Biochemist: What is the target?

Structural biologist: A DUF4253 domain-containing protein from Cyanophyceae, possibly just one domain of it. The site is a helical surface beside a patch of strands and acidic loop.

Biochemist: Here is the target sequence: MMKHMDLNQAFNQIRTLGTNGINCDVTTENIIERLSTWSKNFEFDVLEIDYATVKLAFKTMPKELRKFCEEVYEFCPDTIDQGYGCLMDLIEIAEAHGQQIPPENLELMEGLDPDSDDFGLEVMQRDLLRTKTLTLWWD

And the starting nanobody, numbered sequentially along its chain: EVQLVESGGGLVQPGGSLRLSCVGSGRTDLIHARGWYRQAPGQEPEFLARITRGGSIEYADSVKGRFTISRDLAKSTVYLQMDYLKPEDTAVYYCNAAFHVLNIEAWGQGTQVTVSS

The two are predicted to dock like this:
């Protein structure tokens, strides 16, 4: 169920749940500060908040999208290390469970070397442009 | 790969209890949420309970107060304690795992629960 929260509502929910990324030394306050800083540079809604997860929907995109993705990786390493950087593993899991991989998901890695240092960041960039959403999570 | 294996199903009388287990193996480090669903013949799958890696728990209204989800992270195992069972709880019970990207899910093969006199 998607909910579009304004920023004050989102901050209150984050504080109430104590949303954090303690495994990556990210505090509840660090998350609020990061979202507040981002809100000065581009427009977004907060769709979901959980104990270690925040999901955004972009209304406008960051001007320097690749730099933004690098910023996301530094703030939330699991987006790459357990997500977009593991795209090959995730596709294999989906196929083993009988899920058909939509062509647009296969296109995320077209022309990319899965072993390159930039693989996960490029996949993230492509997916953010397509979906206009970003999920942040900390173990 | 990710594999999920359910166990603990069986035949139980109305009012009885069962505890289901779901053991995960493989790349379980990529899983963000584990959950339970059930499906009776001719019906759509029904969500029952979910626990996220961060510990957030959600229950379907139909089972709240009777079913309890829990986990043992060291064993990569998720449990569903089912109390006060009714004939309408009869179904195949499936555990599931969800991943953060691409709407990918992994499913077990299911375990039969039958509540009958």
């Amino acid at each position: 169920m998607m909910k579009h929260m304004d920023l004050n509502q989102a901050f209150n929910q984050i504080r109430t749940l104590g949303t954090n990324g303690i495994n990556c030394d990210v505090t509840t306050e660090n998350i609020i500060e990061r979202l507040s800083t981002w809100s000065k540079n581009f427009e977004f809604d907060v769709l979901e908040i959980d104990y270690a997860t925040v999901k955004l929907a972009f209304k406008t995109m960051p001007k320097e999208l690749r730099k933004f993705c690098e910023e996301v990786y530094e703030f939330c390493p699991d987006t790459i290390d357990q997500g977009y950087g593991c795209l090959m593993d995730l596709i294999e899991i989906a196929e083993a469970h009988g899920q058909q991989i939509p062509p647009e998901n296969l296109e995320l890695m077209e022309g990319l070397d899965p072993d390159s240092d930039d693989f996960g960041l490029e996949v993230m960039q492509r997916d953010l442009l397509r979906t206009k959403t970003l999920t942040l999570w900390w173990d | 790969e990710v594999q999920l294996v359910e166990s603990g199903g069986g035949l139980v009388q109305p009012g009885g209890s069962l505890r289901l287990s779901c053991v995960g193996s493989g790349r379980t480090d990529l899983i963000h949420a584990r959950g339970w669903y059930r499906q009776a013949p001719g019906q759509e799958p029904e969500f029952l309970a979910r626990i996220t890696r961060g510990g957030s728990i959600e229950y379907a209204d139909s089972v709240k107060g009777r079913f309890t989800i829990s986990r043992d992270l060291a064993k990569s195992t998720v449990y569903l304690q089912m109390d006060y069972l009714k004939p309408e709880d009869t179904a195949v019970y499936y555990c599931n795992a969800a991943f953060h990207v691409l709407n990918i899910e992994a499913w077990g093969q299911g375990t039969q629960v039958t509540v009958s006199s």

Structural biologist: The nanobody's CDR1 and CDR3 lie against the target's helix around Leu90 and His97, while CDR2 meets the target's Asp50 and Asp139. All structures and binding changes here are computed, not measured.

Biochemist: Going by predicted affinity, is the F99R mutant worth synthesizing?

Structural biologist: No, it probably binds worse. In CDR3, Phe99 covers the target's Leu90 and Ile93; arginine keeps only Leu90. The pose shifts, and binder Arg27 loses its salt bridge to target Asp89. A charge seems ill suited to this greasy patch.

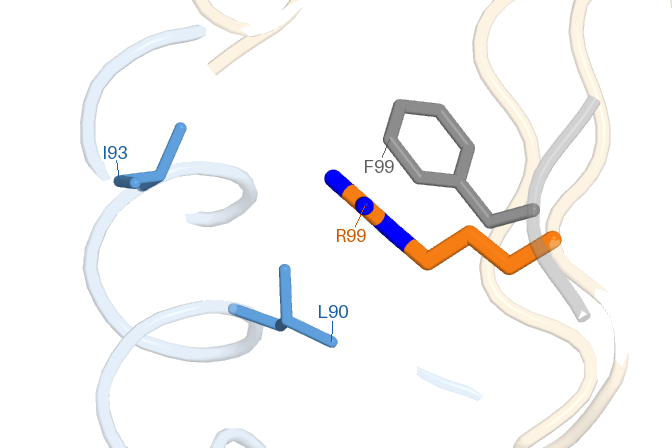
F99R beside target Leu90 and Ile93, with the old side chain gray, the new orange and the target blue. Dashes in these pictures mark polar contacts in a single prediction; the discussion ignores those that don't recur across predictions.

Biochemist: Would R53I be a gain or a loss?

Structural biologist: Neither, by prediction. Both side chains rest against target Asp139, so this CDR2 charge appears dispensable. We keep the starting design.

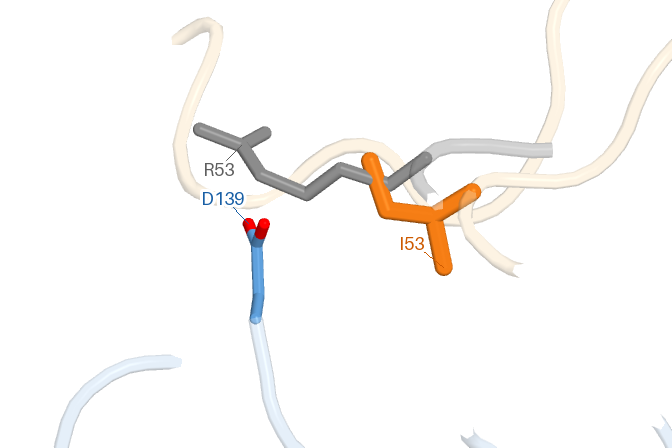
R53I beside target Asp139.

Biochemist: Does H100R improve recognition of the target?

Structural biologist: Yes, modelled recognition improves. CDR3's His100 simply lies against target Trp137. Arginine does too, but adds a hydrogen bond to target Thr53 and a salt bridge to Asp139, probably thanks to its long, charged arm. This becomes the working design.

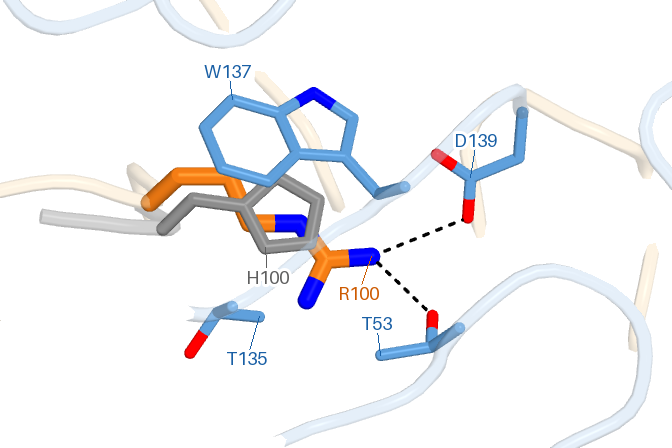
H100R with target Thr53, Trp137 and Asp139.

Biochemist: Is the binder improved by I57T with L102G?

Structural biologist: It appears not; predicted binding holds level. CDR2 position 57 has no steady target contact either way. In CDR3, Leu102 nestles against the target's Leu87 and Asn105, whereas glycine offers a backbone hydrogen bond to Asn105. Neither swap is kept.

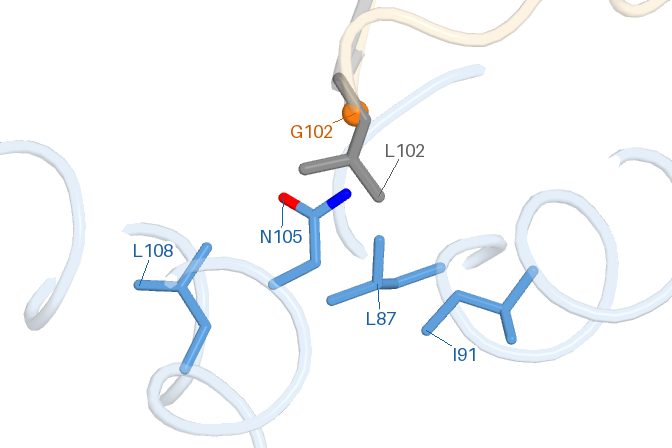
L102G near target Leu87 and Asn105.

Biochemist: How would L102G alone change the interaction?

Structural biologist: It likely wouldn't, the model says. The same backbone bond replaces the leucine's packing, apparently an even trade, so Leu102 stays.

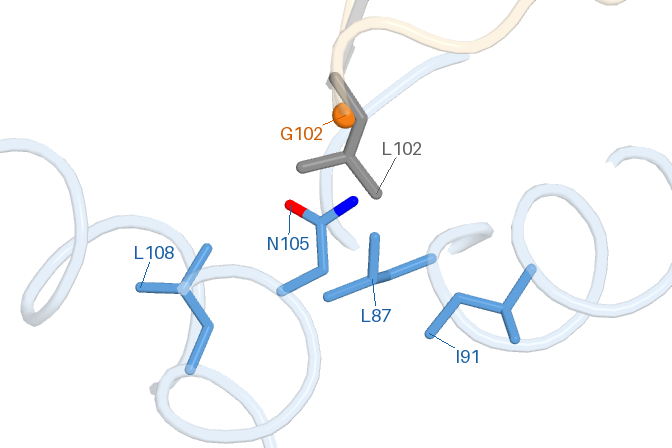
L102G near target Leu87, Ile91 and Asn105.

Biochemist: Do the predictions make A106R worth synthesizing?

Structural biologist: No, it probably binds worse. CDR3's Ala106 sits against target His97. Arginine adds a hydrogen bond there, but the binder loses backbone bonds from Glu105 to target Gln99 and from Trp107 to His97, which may matter more.

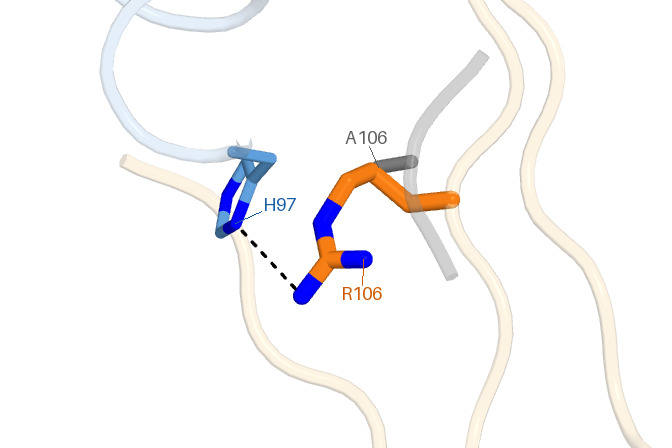
A106R beside target His97.

Biochemist: Is F99Y a gain or a loss?

Structural biologist: A predicted loss. Tyrosine touches the target's Leu90 and Ile93 just as phenylalanine does, so the contacts don't explain it. Perhaps the hydroxyl is unwelcome on a nonpolar surface.

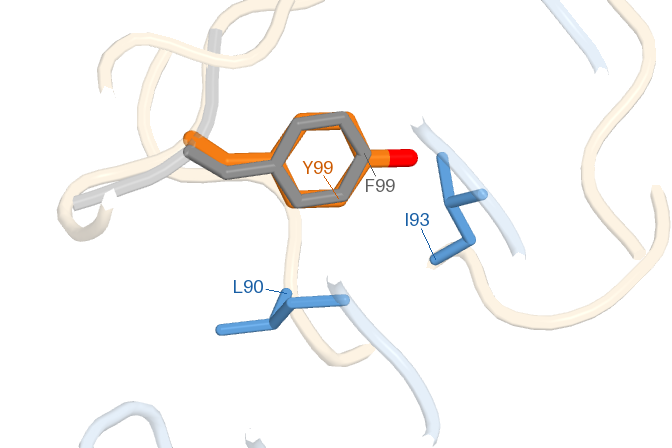
F99Y with target Leu90 and Ile93.

Biochemist: Does L30F improve recognition?

Structural biologist: No, computed recognition worsens sharply. CDR1's Leu30 touches the target's Gln82 and Cys86, and phenylalanine reaches Leu90 as well. Added contact doesn't account for such a drop, though the rigid ring may fit poorly.

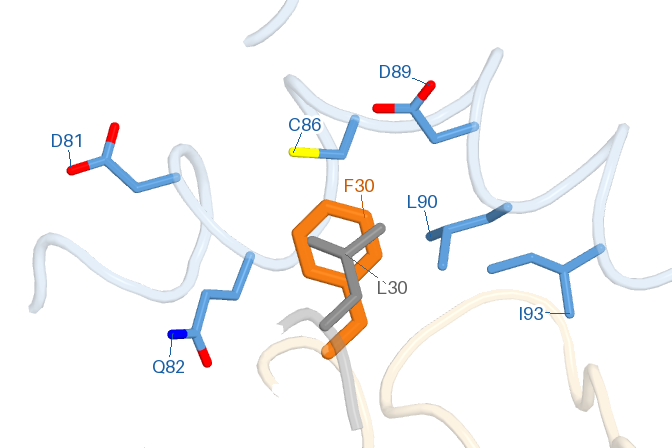
L30F with target Gln82, Cys86 and Leu90.

Biochemist: Is the binder improved by F99Y with L102E?

Structural biologist: It appears not; predicted binding is far worse. The model cannot place this mutant reliably, so its contacts are unknown. F99Y is already costly alone, and a charge where leucine met target Leu87 may compound that.

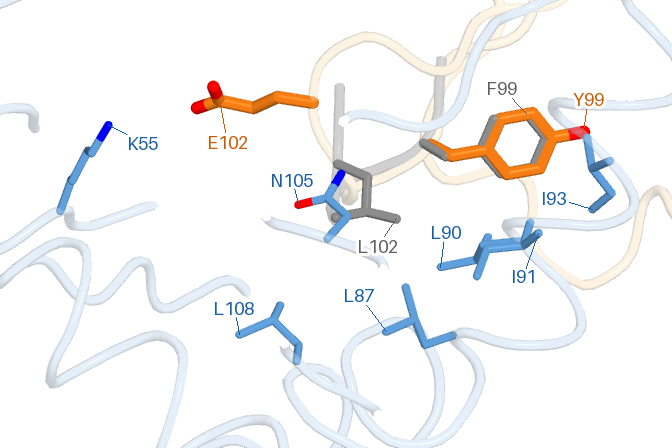
F99Y and L102E with target Leu87, Leu90, Ile93 and Asn105.

Biochemist: How would R100Y change the interaction?

Structural biologist: It is expected to weaken it. Tyrosine retains the target's Trp137 and hydrogen-bonds to Asp139, but gives up the salt bridge and the bond to target Thr53. Binder Arg53 now pairs with Asp139, seemingly without making up the difference.

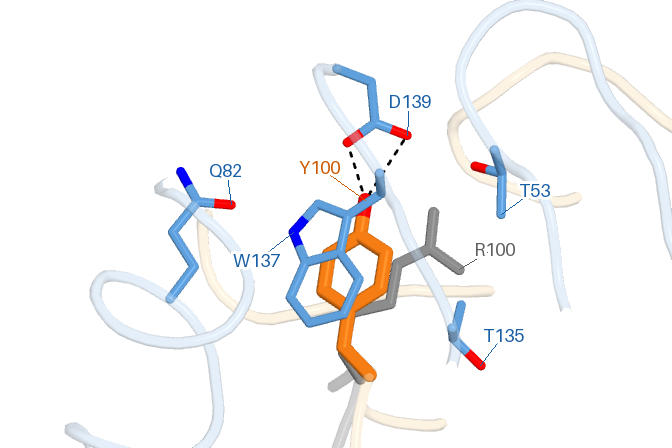
R100Y with target Thr53, Trp137 and Asp139.

Biochemist: On computed binding, does A106T merit synthesis?

Structural biologist: No, it probably binds worse. Threonine still touches target His97, but binder Trp107 again loses its backbone bond to that residue. Even a small branch seems to disturb the fit.

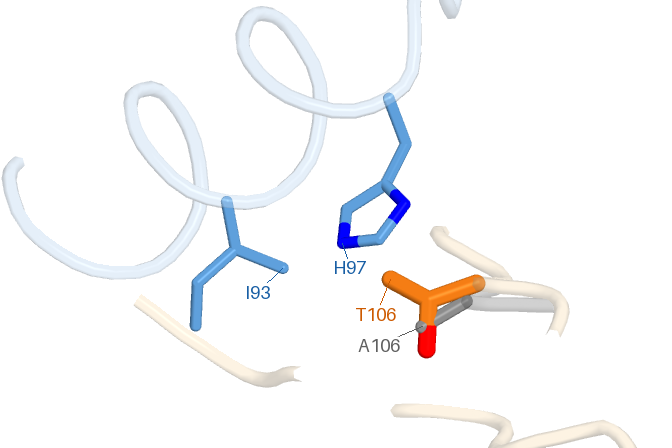
A106T near target Ile93 and His97.

Biochemist: Would D29Y with L102V be a gain or a loss?

Structural biologist: A large predicted loss. CDR1's Asp29 has a backbone bond to target Gln82, while tyrosine finds no steady partner. Valine keeps target Leu87 but exchanges Asn105 for Gly83 and Tyr84, and the pose shifts. Either swap could be responsible.

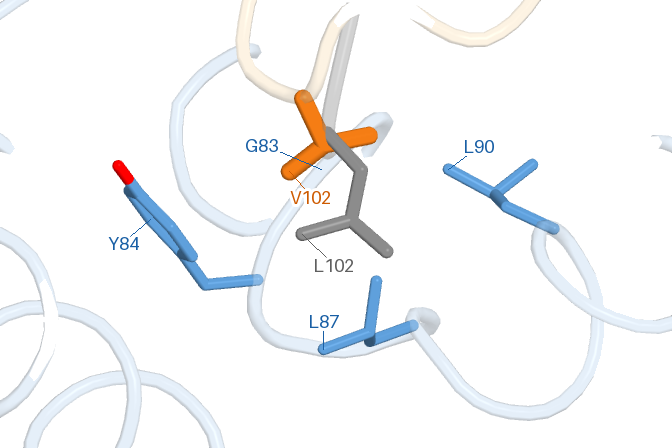
L102V with target Gly83, Tyr84 and Leu87, the old binder overlaid on the new pose.

Biochemist: Does A106Y improve recognition?

Structural biologist: No, modelled recognition falls steeply. The ring spreads from target His97 onto Ile93 and Gln99, but the backbone bonds of binder Glu105 and Trp107 vanish, and binder Ile104 leaves target Ala94. Bulk here probably props the loop off the helix.

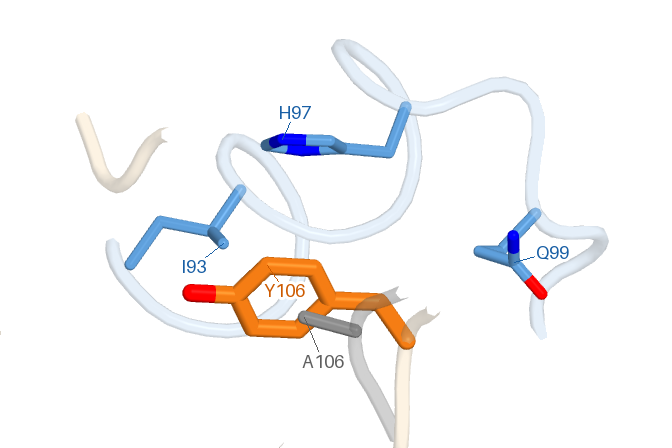
A106Y with target Ile93, His97 and Gln99, the old binder overlaid on the new pose.

Biochemist: Is the binder improved by D29E with I104L?

Structural biologist: It appears so, in the model. Glu29 only grazes target Gln82, losing the backbone bond. In CDR3, Leu104 keeps isoleucine's contacts with the target's Leu90 and Ala94 and adds Ile91. Better hydrophobic fit is plausible, but neither swap can be credited separately. Both join the working design.

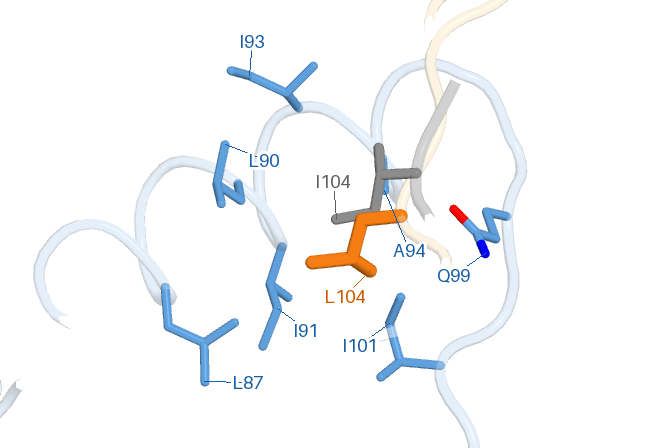
I104L with target Leu90, Ile91 and Ala94.

Biochemist: How would R100K change the interaction?

Structural biologist: The prediction is that it weakens it. Lysine lies against target Trp137 but bonds to neither Thr53 nor Asp139. Charge alone seems insufficient without arginine's reach and forked hydrogen-bonding tip.

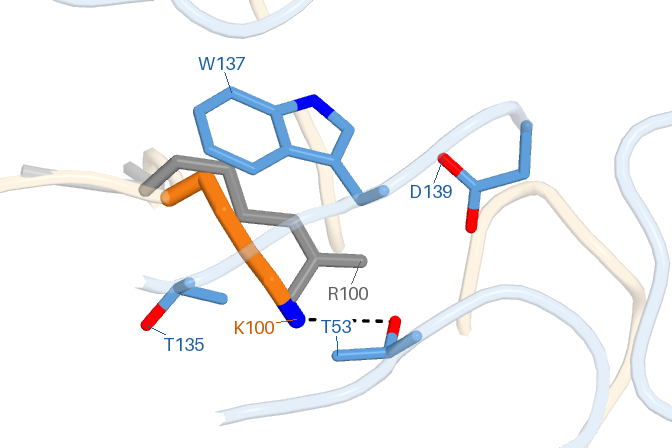
R100K with target Thr53, Trp137 and Asp139.

Biochemist: In this new background, do the predictions justify making L30F?

Structural biologist: No, it probably binds worse. The ring adds the target's Cys86 and Ile93 to leucine's Gln82 and Leu90, yet binder Gly54 and Arg100 lose hydrogen bonds to target Asp139 and Thr53, respectively. Again, more contact doesn't mean better fit.

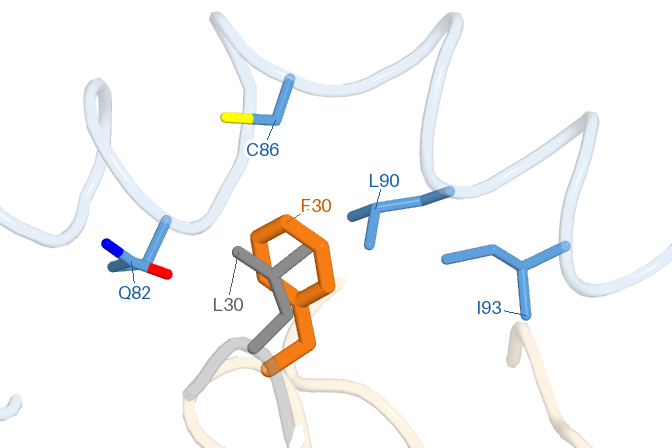
L30F with target Gln82, Cys86, Leu90 and Ile93.

Biochemist: And is L102G now a gain or a loss?

Structural biologist: A predicted gain. Glycine trades packing on the target's Leu87, Asn105 and Leu108 for the backbone bond to Asn105, and binder Leu104 now also reaches target Ile101. The swap was neutral earlier, so its value apparently depends on the background, perhaps by letting Leu104 settle. It enters the working design.

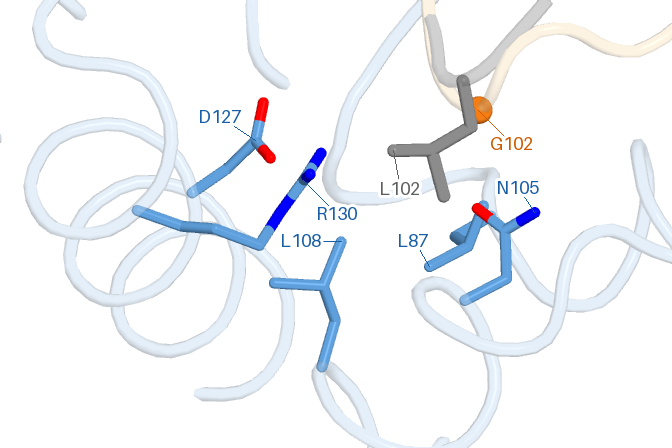
L102G near target Leu87, Asn105 and Leu108.

Biochemist: Does R27F with S56H improve recognition?

Structural biologist: No, predicted recognition worsens. In CDR1, Phe27 forfeits the salt bridge to target Asp89 and has no steady contact. In CDR2, His56 only brushes target Asp50, which serine hydrogen-bonded. Either loss could matter, and neither swap is kept.

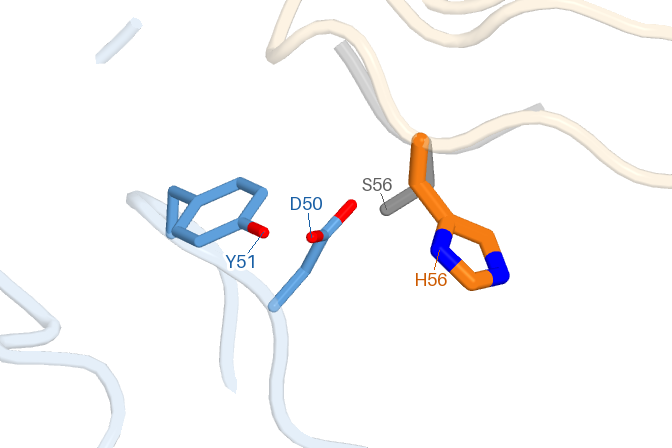
S56H near target Asp50 and Tyr51.

Biochemist: Which design is best overall?

Structural biologist: The one carrying D29E, H100R, L102G and I104L. It has a confidently modelled interface and is predicted to bind far better than the start.

Its sequence is: EVQLVESGGGLVQPGGSLRLSCVGSGRTELIHARGWYRQAPGQEPEFLARITRGGSIEYADSVKGRFTISRDLAKSTVYLQMDYLKPEDTAVYYCNAAFRVGNLEAWGQGTQVTVSS

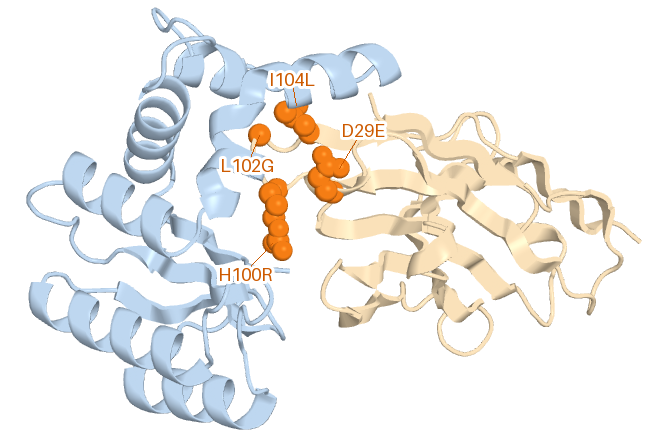
The final complex, target pale blue and binder pale orange, with side chains that differ from the start as orange spheres.

Biochemist: So what does this target want from a binder?

Structural biologist: The predictions favor nonpolar side chains on its helix: binder Phe99 over Leu90 and Ile93, Leu30 by Gln82 and Leu90, and Leu104, introduced alongside Glu29, against Ile91 and Ala94. They favor arginine at binder position 100, spanning the target's Thr53, Trp137 and Asp139, and keeping binder Arg27 and Ser56 as partners for target Asp89 and Asp50.

They also favor small residues where the CDR3 backbone makes the bonds: alanine at 106, preserving those to target His97 and Gln99, and glycine at 102 once Glu29 and Leu104 are present. They argue against polar or charged groups at binder position 99, phenylalanine at 30, lysine or tyrosine at 100, and anything bulkier than alanine at 106.